Researcher: The surface this binder covers combines exposed isoleucines and glycines on helices with an acidic loop. It belongs to a Rap1a immunity protein domain-containing protein from Rhodobacterales.

Target sequence: MKLLAVLLCMTSAPLAAQTASGNEIAAACDHLDEADIRGGYCIGYIIGAWEGIKIGAFEALVVSGAKGTAEELDGMVNSILGICAPVSVERGQIVDIVIGYFEQNPAIRHLPARSLIREAMVESFPCK

Starting minibinder, 82 residues: SKLLKTFLKAGKHLIEAMEKVEKGMSKEEMEEEEKEFEELMEEEFEEFLDDDDDDVSDYEKLLMRWLIDSMIETFKIFLDRQ

The predicted pose of the binder on its target:
């Protein structure tokens, strides 16, 4: 009888939806200058979250019928997010910005890391 | 889907590359590993493009290019901190 195996599959689905806290990512970032995969997790999460935020905003624009050149669409994405980073900003620079934000804001570090990453970018590159 | 399968394979390469660094590498070995990793990731992208399966859209090709480039950049940043 395979009833037990079906039950286990059904109970594991909610765990796949968990998201990292700022505390968890900040702890991983403590290992950046070590040969340690936790440093890789820090970098990968920050880059992935930042890129994912931009792609999500881009998709929302496309679904809403927005049209334009790549540059015009990028400007619209930035306006929606409130993040106006110059095109010359490097991804390694974004990692450094986010880490600094975690260090300077311990009181909110328990919040979802992707929300803190957005806030760090809004603070660093405001649109006006 | 083909996008998810390639993403997971590419992600596994990234994790394995980072694990090699974790076990110990000289700066010269890291440069070699970076080149090998980039070649492996480009090979995964080429396989994604060259399959005779016609279900891959132009959007999916652009997204996979973006994901592969993001993983390559992640490894570069990781190595730059060593």
């Amino acid at each position: 009888m395979k009833l037990l195996a079906v039950l286990l599959c059904m109970t594991s689905a909610p765990l796949a939806a968990q998201t990292a806290s700022g505390n968890e990512i900040a702890a991983a970032c403590d290992h950046l200058d070590e040969a340690d995969i936790r440093g890789g997790y820090c970098i990968g999460y920050i880059i992935g979250a930042w890129e994912g935020i931009k792609i999500g905003a881009f998709e929302a624009l496309v679904v809403s019928g927005a049209k334009g050149t790549a540059e015009e669409l990028d400007g619209m994405v930035n306006s929606i997010l409130g993040i106006c980073a110059p095109v010359s900003v490097e991804r390694g620079q974004i990692v450094d910005i986010v880490i600094g934000y975690f260090e300077q804001n311990p009181a909110i570090r328990h919040l979802p890391a992707r929300s803190l990453i957005r806030e760090a970018m809004v603070e660093s590159f405001p649109c006006k | 889907s083909k996008l998810l399968k390639t993403f997971l394979k590419a992600g596994k390469h990234l994790i394995e590359a980072m694990e090699k660094v974790e076990k110990g590498m000289s700066k010269e070995e890291m440069e070699e590993e970076e080149k090998e990793f980039e070649e492996l990731m480009e090979e995964e992208f080429e396989e994604f493009l060259d399959d005779d399966d016609d279900d891959v859209s132009d959007y999916e090709k652009l997204l996979m290019r973006w994901l592969i480039d993001s993983m390559i950049e992640t490894f570069k940043i990781f190595l730059d901190r060593q």

Modeller: The binder meets that surface mainly through helix 3, helped by helix 1. All structures and binding effects here are computed, and none has been checked by experiment.

Researcher: Take M18L/S70A in the binder. M18 rests on target I37 and G40, while S70 grazes target E51.

Modeller: This mutant comes out ahead in the prediction and becomes the baseline. L18 keeps both contacts, and A70 lightly touches target I47 and E51. Leucine is less flexible than methionine and alanine favors helices, so either might steady the interface.

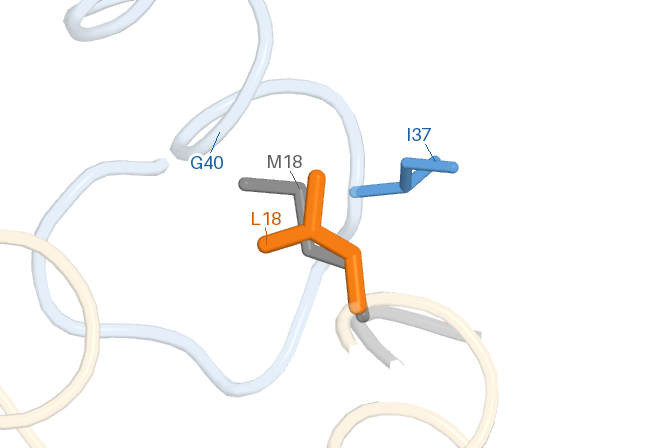
M18L beside target I37 and G40, with the old side chain gray, the new one orange and target residues blue. The close-ups each come from a single predicted structure, whose polar contacts are dashed; the text counts only contacts that most of the models share.

Researcher: What about E22S/T74V? E22 lies against target A35, D36 and I37, and T74 against target I43 and G44.

Modeller: The pair is computed to be favorable and joins the baseline. S22 still meets target D36 and I37, while V74 adds target I47. Removing a negative charge beside an aspartate may help, as may replacing a hydroxyl with a methyl among isoleucines.

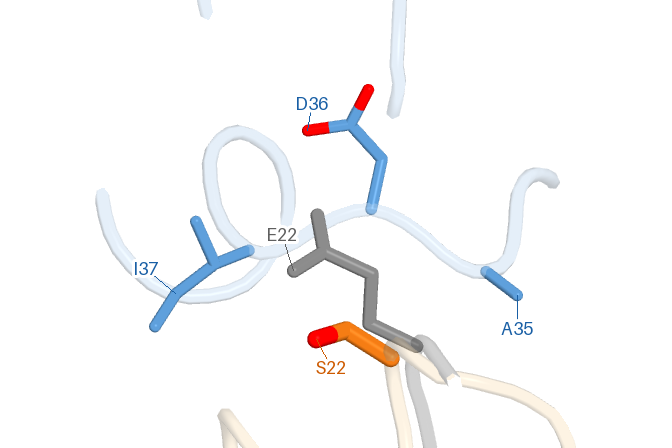
E22S beside target A35, D36 and I37.

Researcher: And Y59K/I77F? Y59 touches target F58 and hydrogen-bonds to target E59; I77 sits among target I43, I47, R91 and G92.

Modeller: That comes out far behind in the prediction. The binder has no reliable placement, so contacts cannot explain why. Lysine gives up an aromatic ring, and phenylalanine may be too bulky.

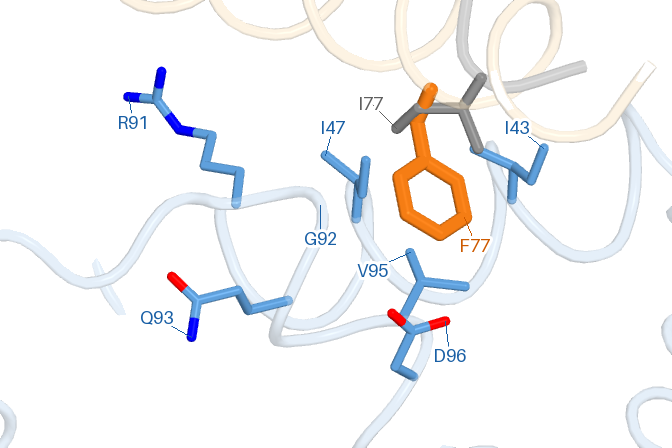
I77F among target I43, I47, R91 and G92.

Researcher: How does L18Y/F78I fare? L18 covers target I37 and G40, and F78 covers target G39, G40 and I43.

Modeller: It is predicted to be severely damaging, leaving the bound arrangement uncertain. Glycines expose flat backbone, which may suit phenylalanine better than branched isoleucine, and tyrosine could crowd the same patch.

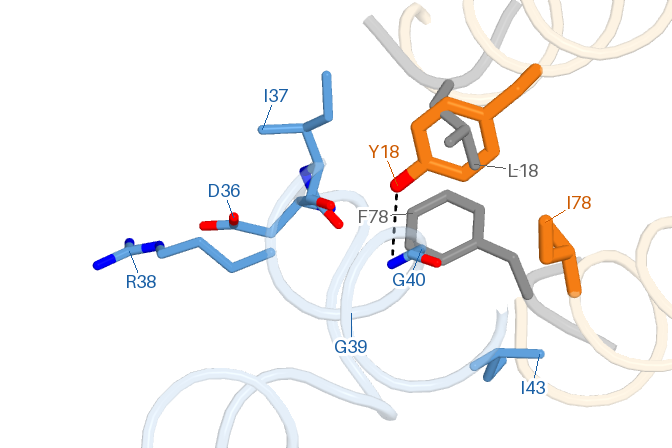
L18Y/F78I around target I37, G39, G40 and I43.

Researcher: Consider I77Y/Q82R. I77 occupies the site by target I43 and G92, and the terminal Q82 hydrogen-bonds to the backbone of target E34.

Modeller: The computed effect is strongly unfavorable, with no trustworthy structure to inspect. A ring at 77 may again fit poorly, though the arginine could also be responsible.

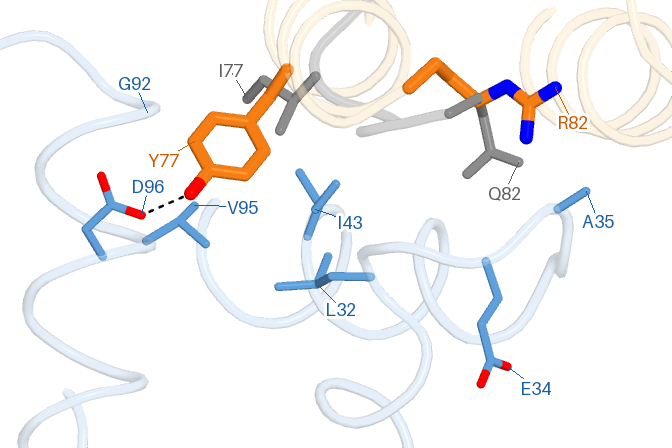
I77Y/Q82R near target E34, A35, I43 and G92.

Researcher: What happens with Y59K/R81L? Y59 engages target F58 and E59; R81 touches target L32 and forms salt bridges with target D33 and D96.

Modeller: In the prediction it falls far behind, and no dependable complex emerges. Leucine cannot form salt bridges and lysine lacks tyrosine's ring, so both ends of helix 3 may lose their grip.

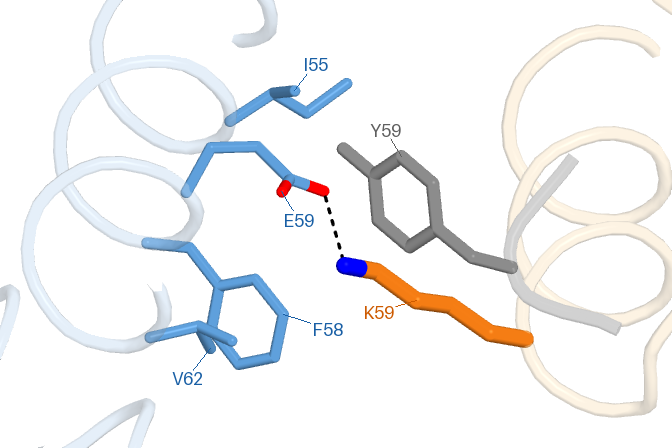
Y59K near target I55, F58, E59 and V62.

Researcher: And L4A/E73D? L4 has no consistent target contact, while E73 leans on target R91.

Modeller: This is predicted to be advantageous, and both replacements enter the baseline. D73 forms a salt bridge with target R91, perhaps because the shorter side chain positions its charge better. A contribution from L4A cannot be excluded.

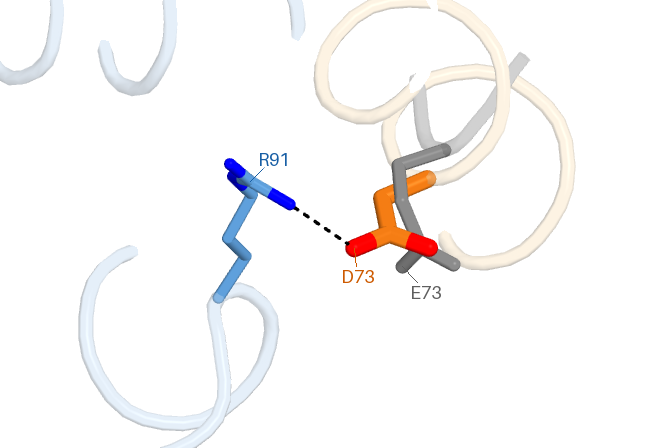
E73D beside target R91.

Researcher: What about G24S/A70G? G24, in a loop, brushes target A35, and A70 rests against target E51.

Modeller: The pair is computed to be highly unfavorable. S24 has no lasting contact, and G70 only skims target I47 and R91. Glycine may loosen helix 3, while serine could strain the loop.

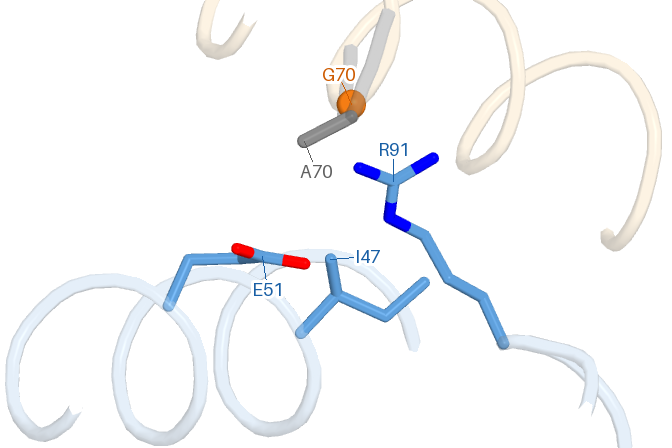
A70G near target I47, E51 and R91.

Researcher: Take S22E/I77T. S22 touches target D36 and hydrogen-bonds to the backbone of target I37; I77 now contacts target I43, R91 and G92.

Modeller: This mutant comes out well behind in the prediction. E22 keeps the hydrogen bond but returns negative charge beside target D36, and T77 loses target R91. Repulsion and reduced nonpolar packing are both plausible causes.

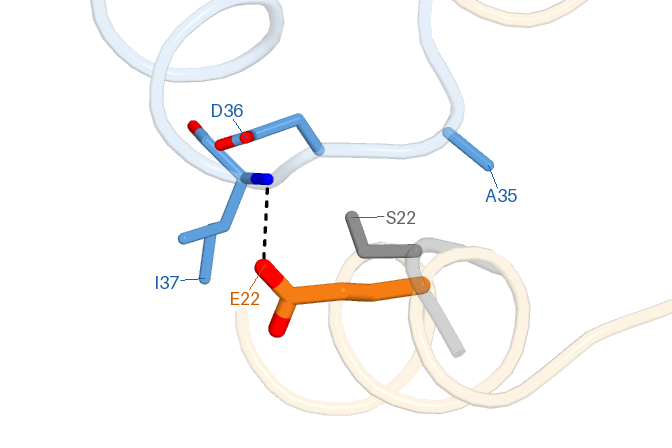
S22E beside target A35, D36 and I37.

Researcher: How about Y59W/L63A? Y59 meets target F58 and hydrogen-bonds to target E59, while L63 covers target I55.

Modeller: It is predicted to be damaging. W59 touches target F58 and V62 but lacks the hydrogen bond, and A63 makes no steady contact. Either loss could matter.

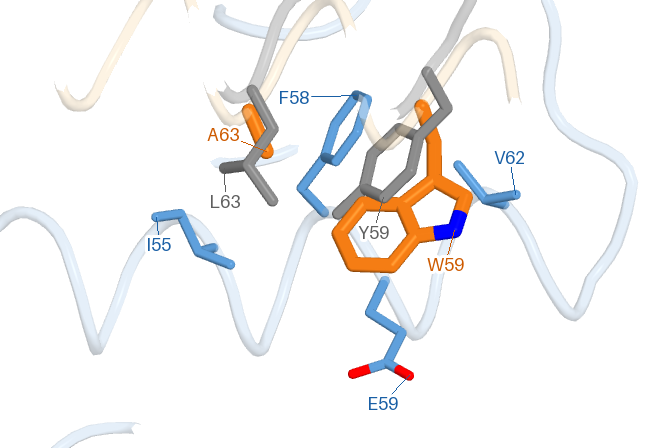
Y59W/L63A near target I55, F58, E59 and V62.

Researcher: And K12R/E19D? K12 has no regular target partner, and E19 just reaches target I37.

Modeller: Both together are predicted to be tolerated, with little change, so the baseline stays. R12 remains unengaged and D19 still grazes target I37, suggesting that these positions are peripheral.

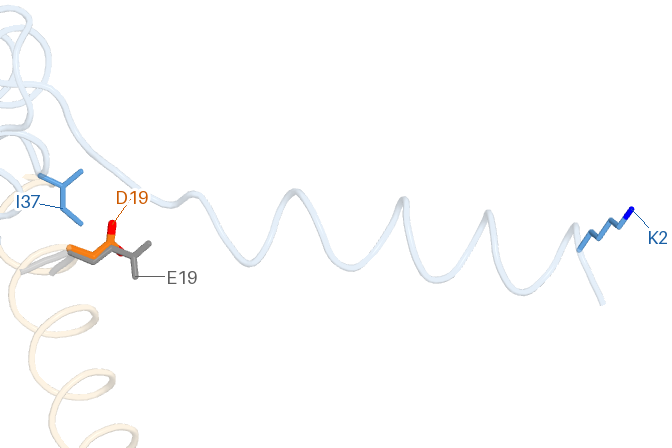
E19D near target K2 and I37.

Researcher: What of I15M/D73Y? I15 lies on target V6, and D73 pairs with target R91.

Modeller: The prediction puts it far behind. M15 leaves target V6 and only brushes target I37. Y73 still touches target R91 but cannot make the salt bridge, which probably adds to any packing lost at 15.

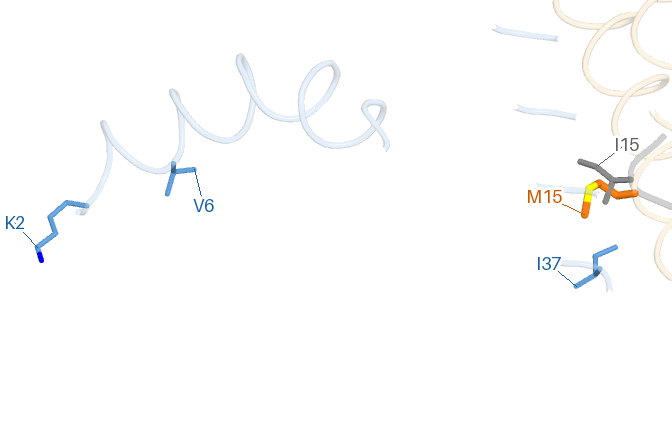
I15M near target K2, V6 and I37.

Researcher: Consider A70S/I77M. A70 adjoins target E51, and I77 nestles against target I43, R91 and G92.

Modeller: It is computed to be very unfavorable. Yet S70 hydrogen-bonds to target R91, and M77 reaches target I43, I47, R91 and V95, though it loses G92. These contacts do not readily explain so large a drop.

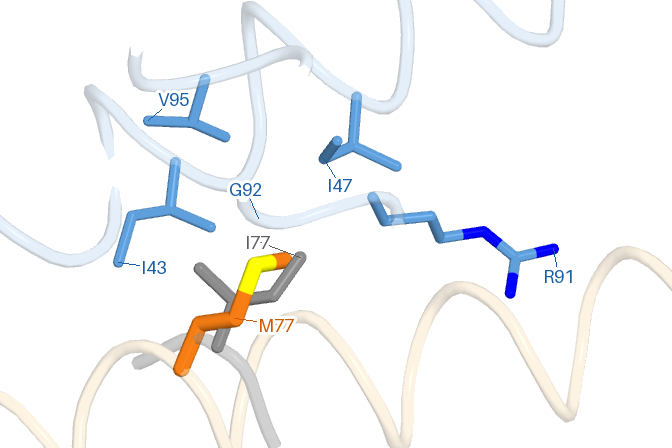
I77M among target I43, I47, R91, G92 and V95.

Researcher: How does I15L/Q82N compare? I15 contacts target V6, and Q82 now hydrogen-bonds to the backbone of target L32 and E34.

Modeller: It comes out behind in the prediction. N82 keeps those bonds and adds one to target A35. However, L15 loses target V6, and binder S22 loses its hydrogen bond to target I37, which may outweigh the gain.

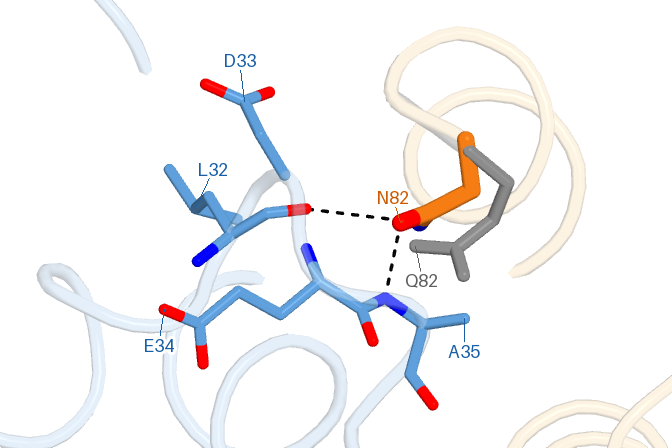
Q82N beside target L32, D33, E34 and A35.

Researcher: And L8F/R81H? L8 touches target M10; R81 rests on target L32 and forms a salt bridge with target D33.

Modeller: The mutant comes out about level in the prediction and is not carried forward. F8 has no stable contact, while H81 keeps target L32 and hydrogen-bonds to target D33. That bond may stand in for the salt bridge.

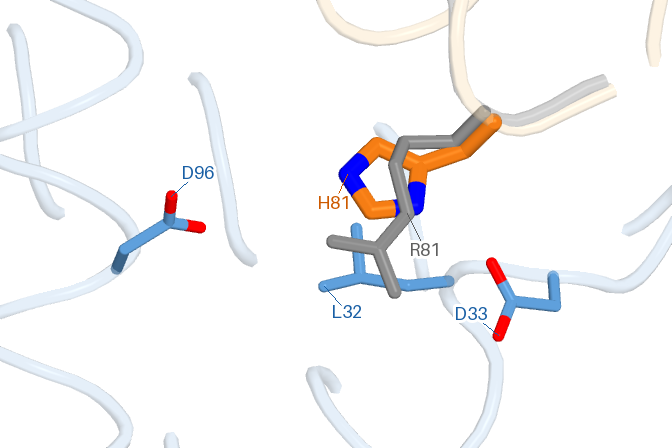
R81H near target L32, D33 and D96.

Researcher: What about D69W/Q82R? D69 skims target R91, and Q82 bonds to the backbone of target L32 and E34.

Modeller: This is predicted to be highly damaging. W69 still only skims target R91, and R82 touches target A35 without the backbone bonds. Binder R81 also loses its salt bridge to target D33, and binder W66 loses target I55. A disrupted hold on the acidic loop is one likely cause.

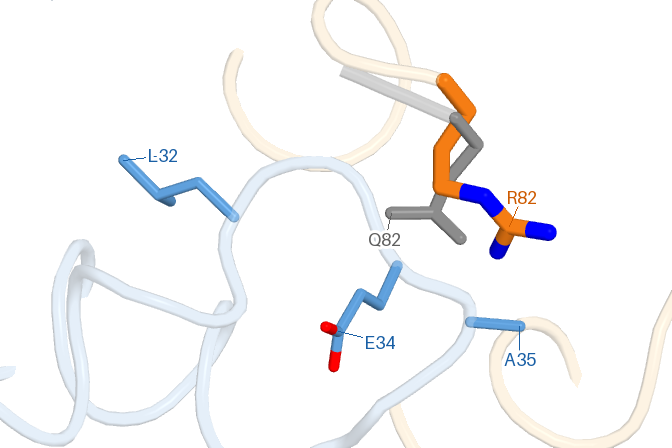
Q82R beside target L32, E34 and A35.

Researcher: And W66R/A70S? W66 hydrogen-bonds to target E51 and lies across target K54, I55 and F58; A70 also touches target E51.

Modeller: The pair is predicted to be tolerated, without a gain, and the baseline stands. R66 forms a salt bridge with target E51, while S70 touches target E51 and R91. The new attraction may be offset by lost aromatic packing and the positive charges of target K54 and R91 nearby.

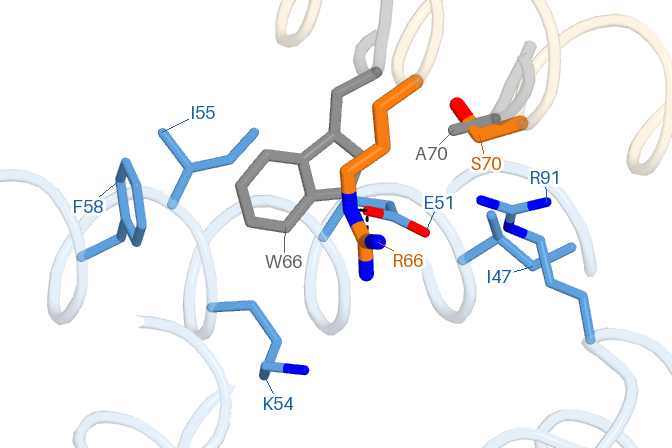
W66R/A70S near target E51, K54, I55, F58 and R91.

Researcher: Which design is best overall?

Modeller: The one carrying L4A/M18L/E22S/S70A/E73D/T74V, which comes out far ahead of the start in the prediction and has a confidently modelled interface.

Final sequence: SKLAKTFLKAGKHLIEALEKVSKGMSKEEMEEEEKEFEELMEEEFEEFLDDDDDDVSDYEKLLMRWLIDAMIDVFKIFLDRQ

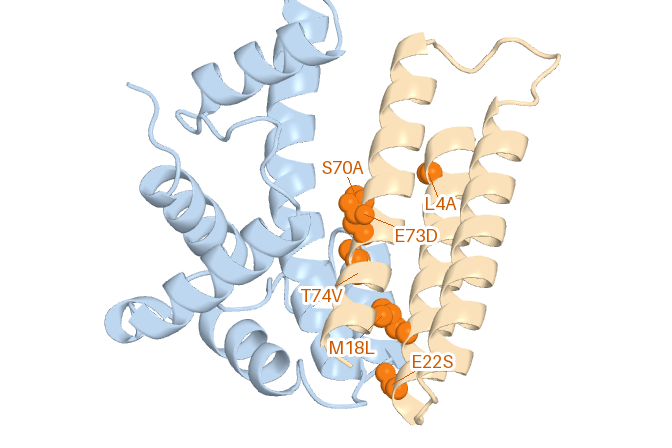
The final complex, with the target pale blue, the binder pale orange and side chains that differ from the start as orange spheres.

Researcher: What does this target want from a binder?

Modeller: The replacements come in pairs, so individual preferences are inferences. The predictions favor a nonpolar binder center, with L18, V74, I77 and F78 over the target's isoleucines and glycines. Around it, they favor small, uncharged S22 beside target D36, alanine at 70, and D73 paired with target R91. Binder Y59, L63 and I15 cover outlying patches, while R81 and Q82 hold the acidic loop. Positions 66 and 81 appear to accept substitutes that keep a polar interaction.

The predictions argue against an acid at binder position 22, glycine at 70, arginine at 82, and giving up the tyrosine at 59. Isoleucine at 77 looks especially worth keeping, since every mutant with an aromatic ring, threonine or methionine there is computed to be strongly unfavorable.